Scientist: The target is a Bacteroidota protein containing a thiol:disulfide interchange protein DsbD N-terminal domain, and the binder is a nanobody.

Target sequence: MALNAQLINPVSWTFSAKKLGTNTYEIHMTATIQDGWHLYSQNQPEDAIAIPTTFTINPNPLIKLNGKVKEKGKLEKFIDKTLDLSANQYSDKVEFMQVVNLKGKAKTNFSGSVEYQTCDNKKCLPPKTVNFNVALN

Starting nanobody, numbered sequentially rather than by antibody convention: QVQLQESGGGLVQAGGSLRLSCAASGNEFILYRTGWYRQAPGKEREFVAAINIYEYIHYADSVKGRFTISRDNAKNTVYLQMNSLKPEDTAVYYCASNIPIYWGQGTQVTVSS

Computed backbone of the complex, before any changes:
């Protein structure tokens, strides 16, 4: 839909937690991407100028982050030799996953934001930020 | 629709300098990724330099150390400062923005020996 005053929104996010064991959760931050659009990996080639997806996780003294945010999806290595561009990107669906350990038994929340940019073959949208707040316990 | 306008080309002696500008116009569209490309007579278009909105920069090896790309977000403009120019830099210089690619009309740079 080509509307001047409205944002095109080709990405739907869901945020959830999966319990892996005692005091251990895997946070799933999943992007579902409309056909014809793509989202960029957190990890870009050295000279890439694509805007990577970036997570900002709010500090929480009850939560310890275990490792980095991981990606699960069909990674596409985009190359355009005419423009000397390369980028790591996803279509259809990508899951970003953070393992966390709880320090204690109280209920708490895993929260933060994700900044991302989406493009199709013709245009890029402005980078957007989505906030998330996932309950644990 | 985004429109790109190059300016700043011209004739210069070897060793001289020129500053090219690429100004974007149109609605609210911002130069998220902007690059400079050049095409000499009888050659394929080649990449020169690119910059994104967060000022990540990439240069072609042939221009590193001589050319500097920069941006002015308030003016929605990207610049290419070309120093120590050589006859081999003679070309039509184009700016291009984003994916999809919007191209300017080009500005001629001629470097005489």
């Amino acid at each position: 839909m080509a509307l001047n005053a409205q944002l095109i929104n080709p990405v739907s996010w869901t945020f959830s937690a999966k319990k892996l064991g005692t005091n251990t959760y895997e946070i799933h931050m999943t992007a579902t991407i409309q056909d014809g659009w793509h989202l960029y990996s957190q990890n870009q080639p050295e000279d890439a100028i694509a805007i990577p997806t970036t997570f900002t996780i709010n500090p929480n003294p009850l939560i310890k982050l275990n490792g980095k945010v991981k990606e699960k999806g069909k990674l596409e290595k985009f190359i355009d030799k005419t423009l000397d561009l390369s980028a790591n990107q996803y279509s259809d669906k990508v899951e970003f996953m953070q393992v966390v350990n709880l320090k204690g038994k109280a209920k708490t929340n895993f929260s933060g934001s994700v900044e991302y940019q989406t493009c199709d073959n013709k245009k890029c949208l402005p980078p957007k930020t989505v906030n998330f707040n996932v309950a644990l316990n | 629709q985004v429109q790109l306008q190059e300016s700043g080309g011209g004739l210069v002696q070897a060793g001289g300098s020129l500053r090219l500008s690429c100004a974007a116009s149109g609605n609210e569209f911002i130069l998220y990724r902007t690059g400079w490309y050049r095409q000499a007579p009888g050659k394929e278009r080649e990449f020169v330099a690119a910059i994104n909105i967060y000022e990540y920069i990439h240069y072609a090896d042939s221009v590193k150390g001589r050319f500097t790309i920069s941006r002015d977000n308030a003016k929605n403009t990207v610049y290419l400062q070309m120093n120590s120019l050589k006859p081999e830099d003679t070309a039509v210089y184009y700016c291009a923005s984003n994916i999809p690619i919007y191209w300017g009309q080009g500005t001629q740079v001629t470097v005489s020996s």

What is the site like?

Colleague: It is mostly loops, with some strand residues. The target offers hydrophobic I49, I51, L83 and L85, acidic E46, D47, D84 and E115, and a loop running from K122 to P127. All structures and outcomes here are computed predictions, not measurements.

Scientist: Could Y56K, in the binder's CDR2, weaken the interaction?

Colleague: Unlikely; it is predicted to strengthen it. The tyrosine only grazes target A48, I49 and P52, whereas lysine hydrogen-bonds to the backbone of E46 and A48. Its flexible, positive side chain probably suits this acidic loop, although binder H58 loses its hydrogen bond to target D84. This variant becomes the parent, the design that further edits build on.

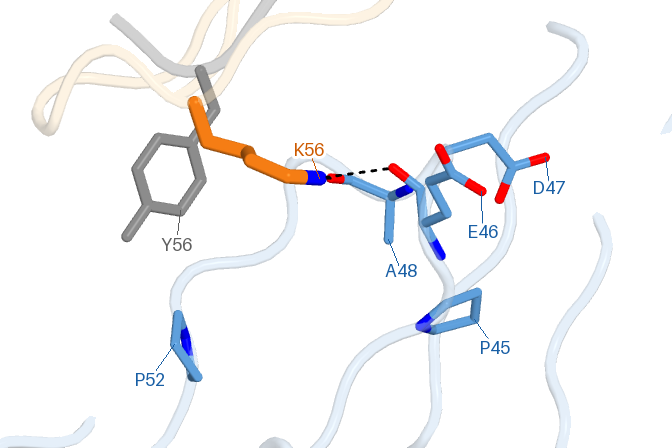
Y56K near target E46 and A48, with the old side chain gray, the new one orange and target residues blue. Dashes in these pictures mark polar contacts in a single prediction; only those that persist from model to model count as bonds in the text.

Scientist: How would you rate F29V/R33Y, both in CDR1?

Colleague: Most likely neutral, so the parent stays. Binder position 29 has no stable contact either way. At 33, arginine's hydrogen bond to target Y40 and packing against I49 and A50 give way to tyrosine against I49 and L85, perhaps an even trade. Binder I101 also picks up target T82.

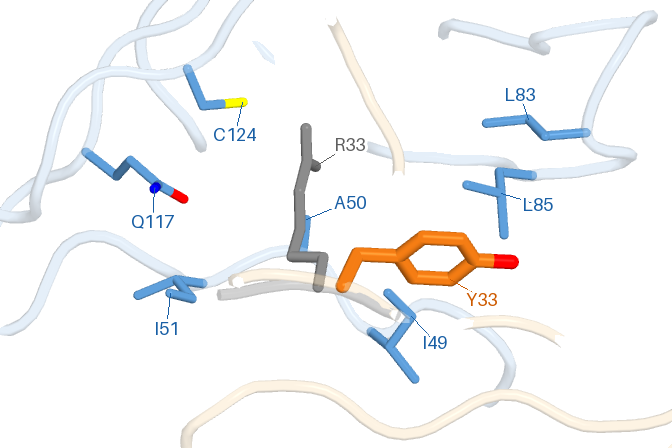
R33Y beside target I49, A50 and L85.

Scientist: What is expected of K56W relative to the parent?

Colleague: Binding is likely impaired, so lysine stays. The variant cannot be placed reliably, but a bulky, neutral ring presumably cannot reproduce lysine's hydrogen bonds to the backbone of target E46 and A48.

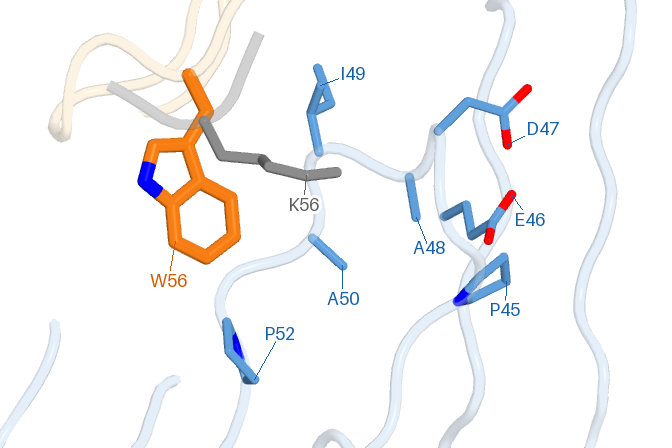
K56W beside target E46, D47 and A48.

Scientist: Does Y32G, in CDR1, strengthen the binder's hold?

Colleague: No, predicted binding gets weaker, and the edit is dropped. The parent's tyrosine rests against target I51, P126 and P127. The variant's pose is uncertain, but aromatic rings stack well on prolines, and glycine offers no such surface.

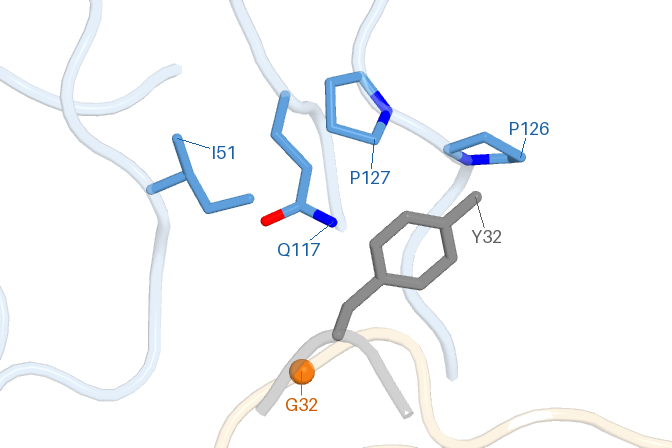
Y32G near target I51, P126 and P127.

Scientist: Would Y54F, in CDR2, disrupt binding?

Colleague: Yes, severe disruption is predicted, so tyrosine stays. It lies against target I51 and E115 and hydrogen-bonds to E115. Phenylalanine lacks only the hydroxyl, which suggests that this bond matters, though there is no dependable pose to confirm it.

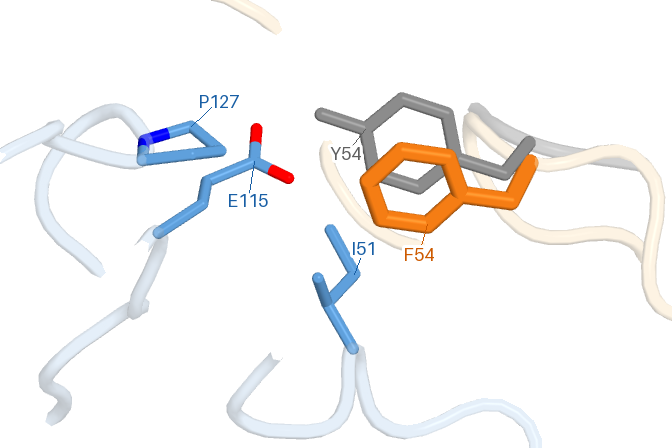
Y54F laid onto the parent's pose, with target I51, E115 and P127.

Scientist: Could R33Y/H58K, spanning CDR1 and CDR2, weaken the interaction?

Colleague: Unlikely; the pair is expected to strengthen it and joins the parent. Binder Y33 again exchanges arginine's contacts for packing against target I49 and L85. At 58, histidine simply leans on target D47. Lysine keeps that contact, forms salt bridges with D47 and D84, and hydrogen-bonds to the D84 backbone. Bridging two acids is a plausible source of the gain, but this variant does not separate the edits.

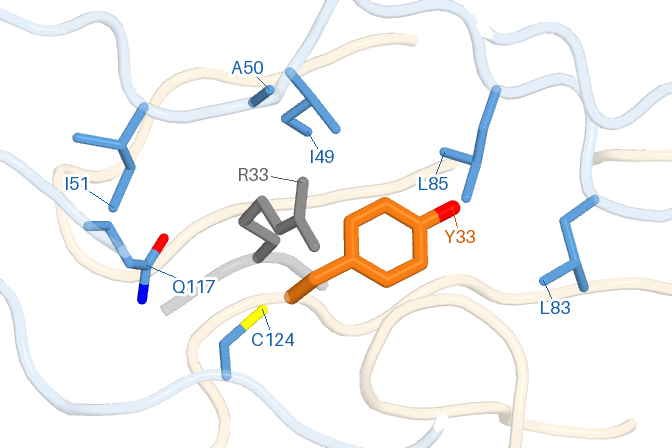
R33Y among target I49, I51 and L85.

Scientist: Rate Y54D as a change to the binder.

Colleague: Very harmful, by prediction, and not kept. Tyrosine contacts target I51, E115 and P127 in this parent. No trustworthy pose emerges for aspartate, but it removes the ring and probably puts a negative charge near E115, tyrosine's hydrogen-bond partner.

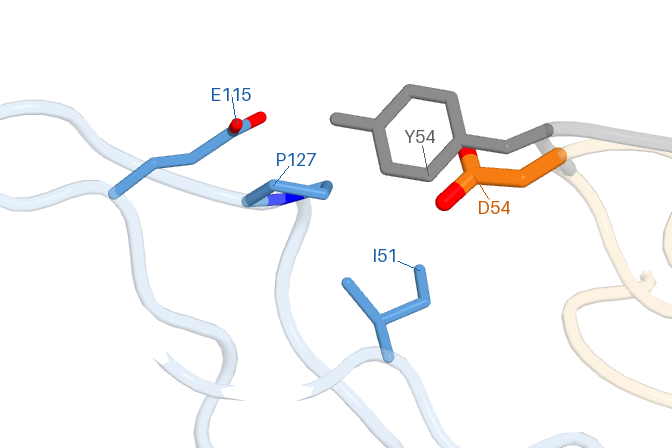
Y54D near target I51, E115 and P127.

Scientist: What is the expected outcome of Y54L against the parent?

Colleague: Likely impaired binding, so the parent stands. Leucine still touches target I51 but loses P127 and both the packing and the hydrogen bond with E115. Hydrophobic bulk alone seems to do only part of tyrosine's job.

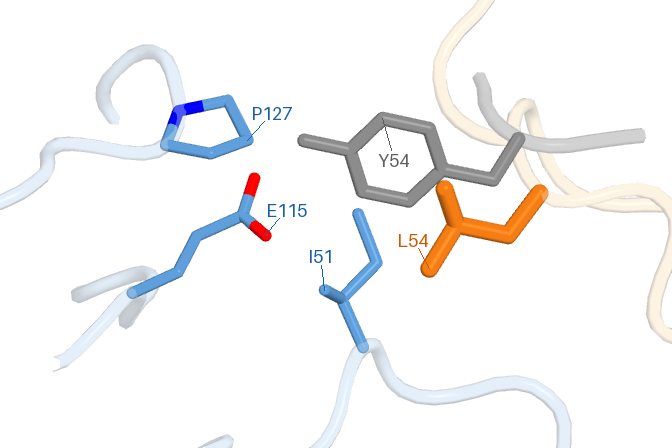
Y54L near target I51, E115 and P127.

Scientist: Does F29I/I53E, in CDR1 and CDR2, tighten the hold?

Colleague: No, modelled binding gets much weaker, and both edits are dropped. Binder F29 has no lasting contact, I53 only brushes target I51, and the variant has no reliable pose, so contacts don't explain this. A charge beside hydrophobic I51 could be costly, but either edit might be responsible.

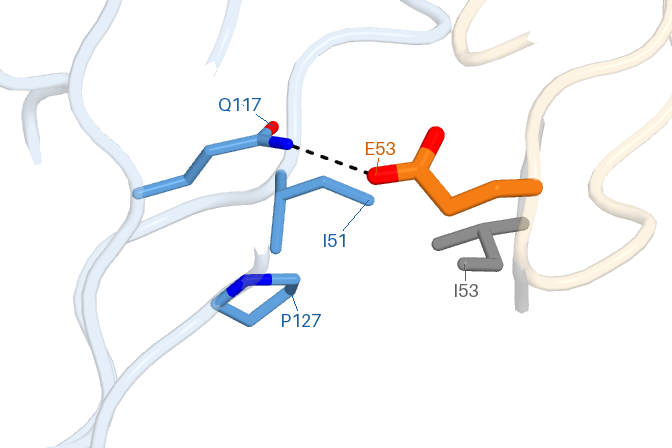
I53E near target I51, Q117 and P127.

Scientist: Would K58N disrupt binding?

Colleague: Yes, it is predicted to, so lysine remains. Asparagine still sits against target D47 and hydrogen-bonds to its backbone, but both salt bridges and the bond to the D84 backbone disappear. This single edit suggests that lysine's charge and reach matter here.

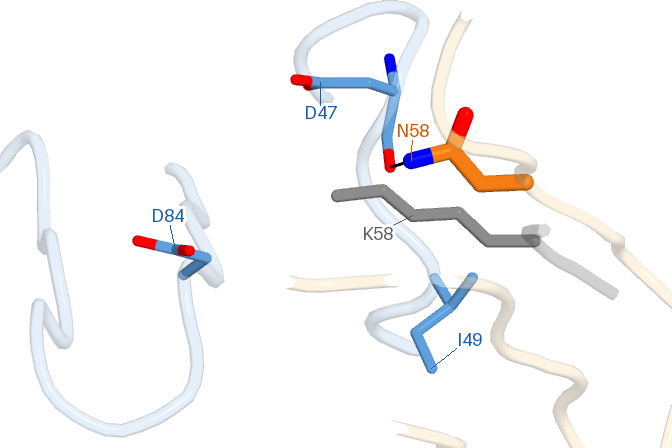
K58N with target D47, I49 and D84.

Scientist: Could the reversion K56Y weaken the interaction?

Colleague: Yes, weaker binding is expected, and it is not adopted. Tyrosine lies against target I49 and P52 but lacks lysine's hydrogen bond to the A48 backbone. Binder I99 gains contact with target K122 and K123, apparently without making up the loss.

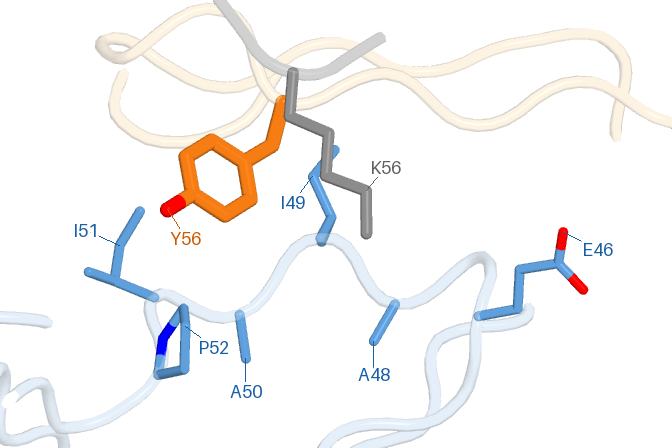
K56Y beside target A48, I49 and P52.

Scientist: How does Y32F/Y54S rate?

Colleague: Harmful, the predictions say, so neither is kept. Binder Y32 covers target L125, P126 and P127, while phenylalanine meets C124 instead. Serine at 54 hardly reaches target I51 and loses E115 and P127, its hydroxyl probably sitting on too short a side chain. The cost cannot be divided between the edits.

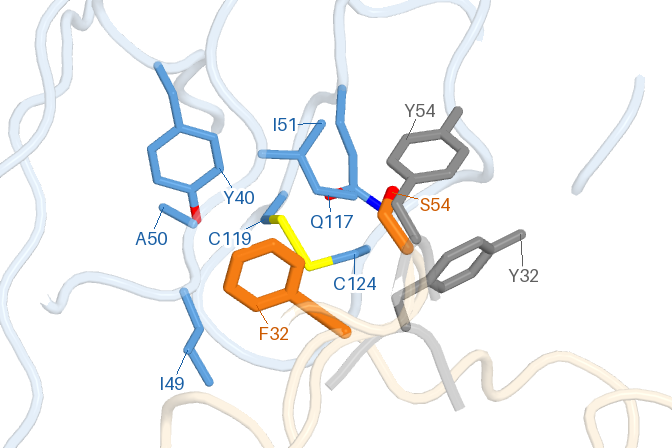
Y32F/Y54S with target I51, Q117 and C124.

Scientist: What should Y33G do relative to the parent?

Colleague: Predicted binding is comparable, and the parent keeps tyrosine. Its packing against target I49 and L85 shrinks to a faint touch on I49, while binder I53 settles against target I51. That may compensate, or the ring may contribute little in this parent.

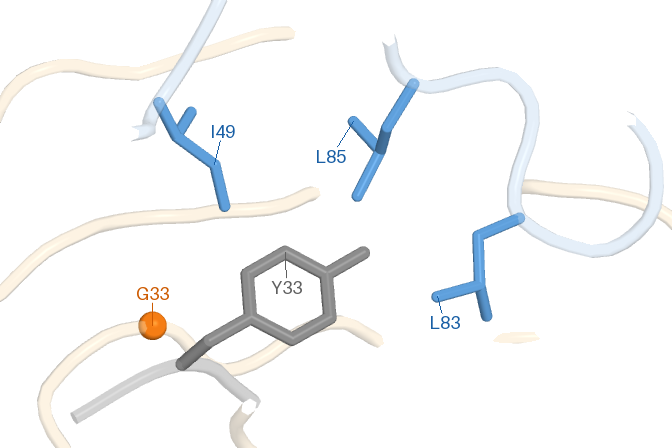
Y33G near target I49, L83 and L85.

Scientist: Does N98L, in CDR3, strengthen the hold?

Colleague: Yes, predicted binding is much stronger, and this becomes the parent. Asparagine only skims target K122, K123 and C124, whereas leucine packs against L85. Binder Y33 leaves L85 and gains target A50 and I51, including a hydrogen bond to the I51 backbone. Leucine seems to match the hydrophobic surface while letting the tyrosine fit better nearby.

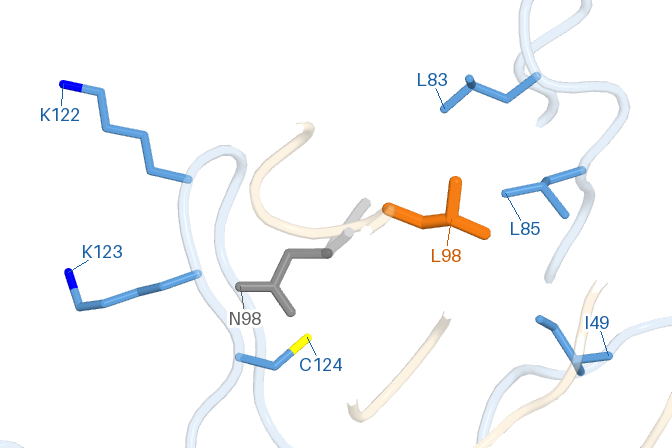
N98L among target L83, L85 and C124.

Scientist: Would I57T/P100S, in CDR2 and CDR3, disrupt binding?

Colleague: No, modelled binding looks undisturbed, and the parent is unchanged. Either residue at binder position 57 scarcely meets target I49. At 100, proline's packing against target K122 and K123 is replaced by hydrogen bonds to the K122 backbone, possibly an exchange of similar worth.

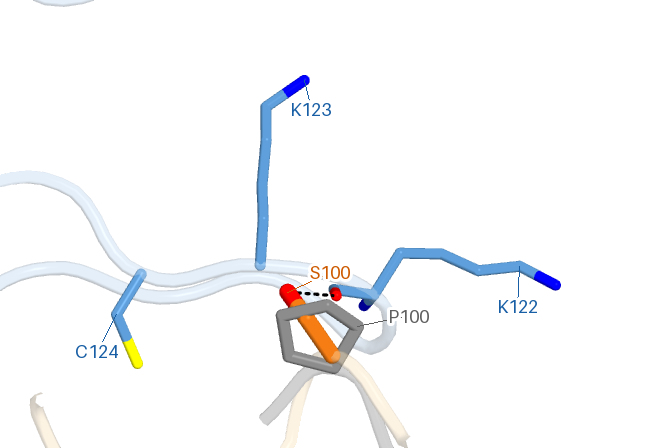
P100S beside target K122, K123 and C124.

Scientist: Could L98A weaken the interaction?

Colleague: Yes, it is expected to weaken it greatly, so leucine stays. Alanine loses target L85 and only grazes L83, and binder Y33 loses contact with target C124. Being nonpolar is apparently not enough without the length to reach L85.

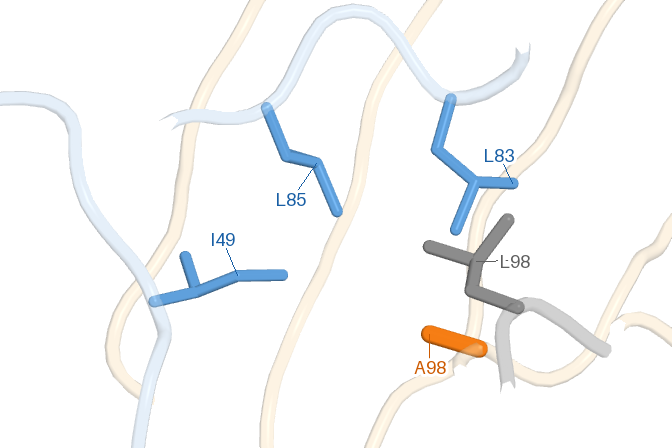
L98A near target I49, L83 and L85.

Scientist: Which design is best overall?

Colleague: The one carrying R33Y/Y56K/H58K/N98L. It is predicted to bind far better than the starting nanobody, with a confidently modelled interface.

Its sequence: QVQLQESGGGLVQAGGSLRLSCAASGNEFILYYTGWYRQAPGKEREFVAAINIYEKIKYADSVKGRFTISRDNAKNTVYLQMNSLKPEDTAVYYCASLIPIYWGQGTQVTVSS

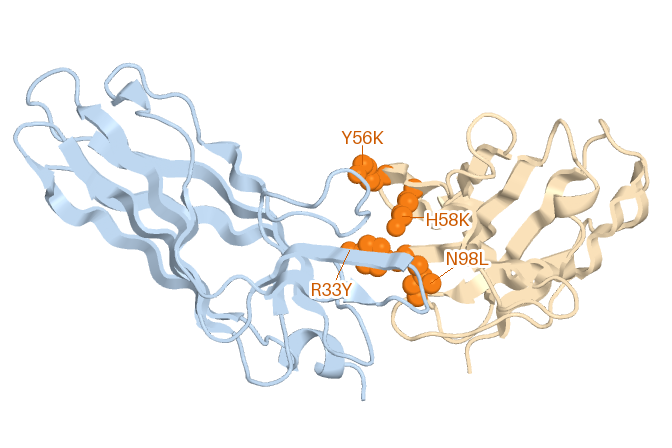
The final complex, with the target pale blue, the binder pale orange and side chains that differ from the start as orange spheres.

Scientist: What does this target want from a binder?

Colleague: The predictions favor a leucine-sized hydrophobe at binder position 98, against target L85. They favor lysines at 56 and 58, the first bonding to the backbone of target E46 and A48, the second bridging D47 and D84. They also favor tyrosine at 54, with its ring on target I51 and its hydroxyl at E115, and tyrosine at 32, over target L125 to P127. Binder Y37, I101 and W103 surround target L83 in the model, though no variant tests them.

Binder positions 57 and 100 look tolerant of the edits tried. So does 33, but only variants without L98 test it, and in the final design its tyrosine hydrogen-bonds to target Q117 and the I51 backbone.

The predictions disfavor large aromatics at 56, asparagine at 58, alanine or asparagine at 98, glycine at 32, the F29I/I53E pair, and every replacement tried for the binder's Y54.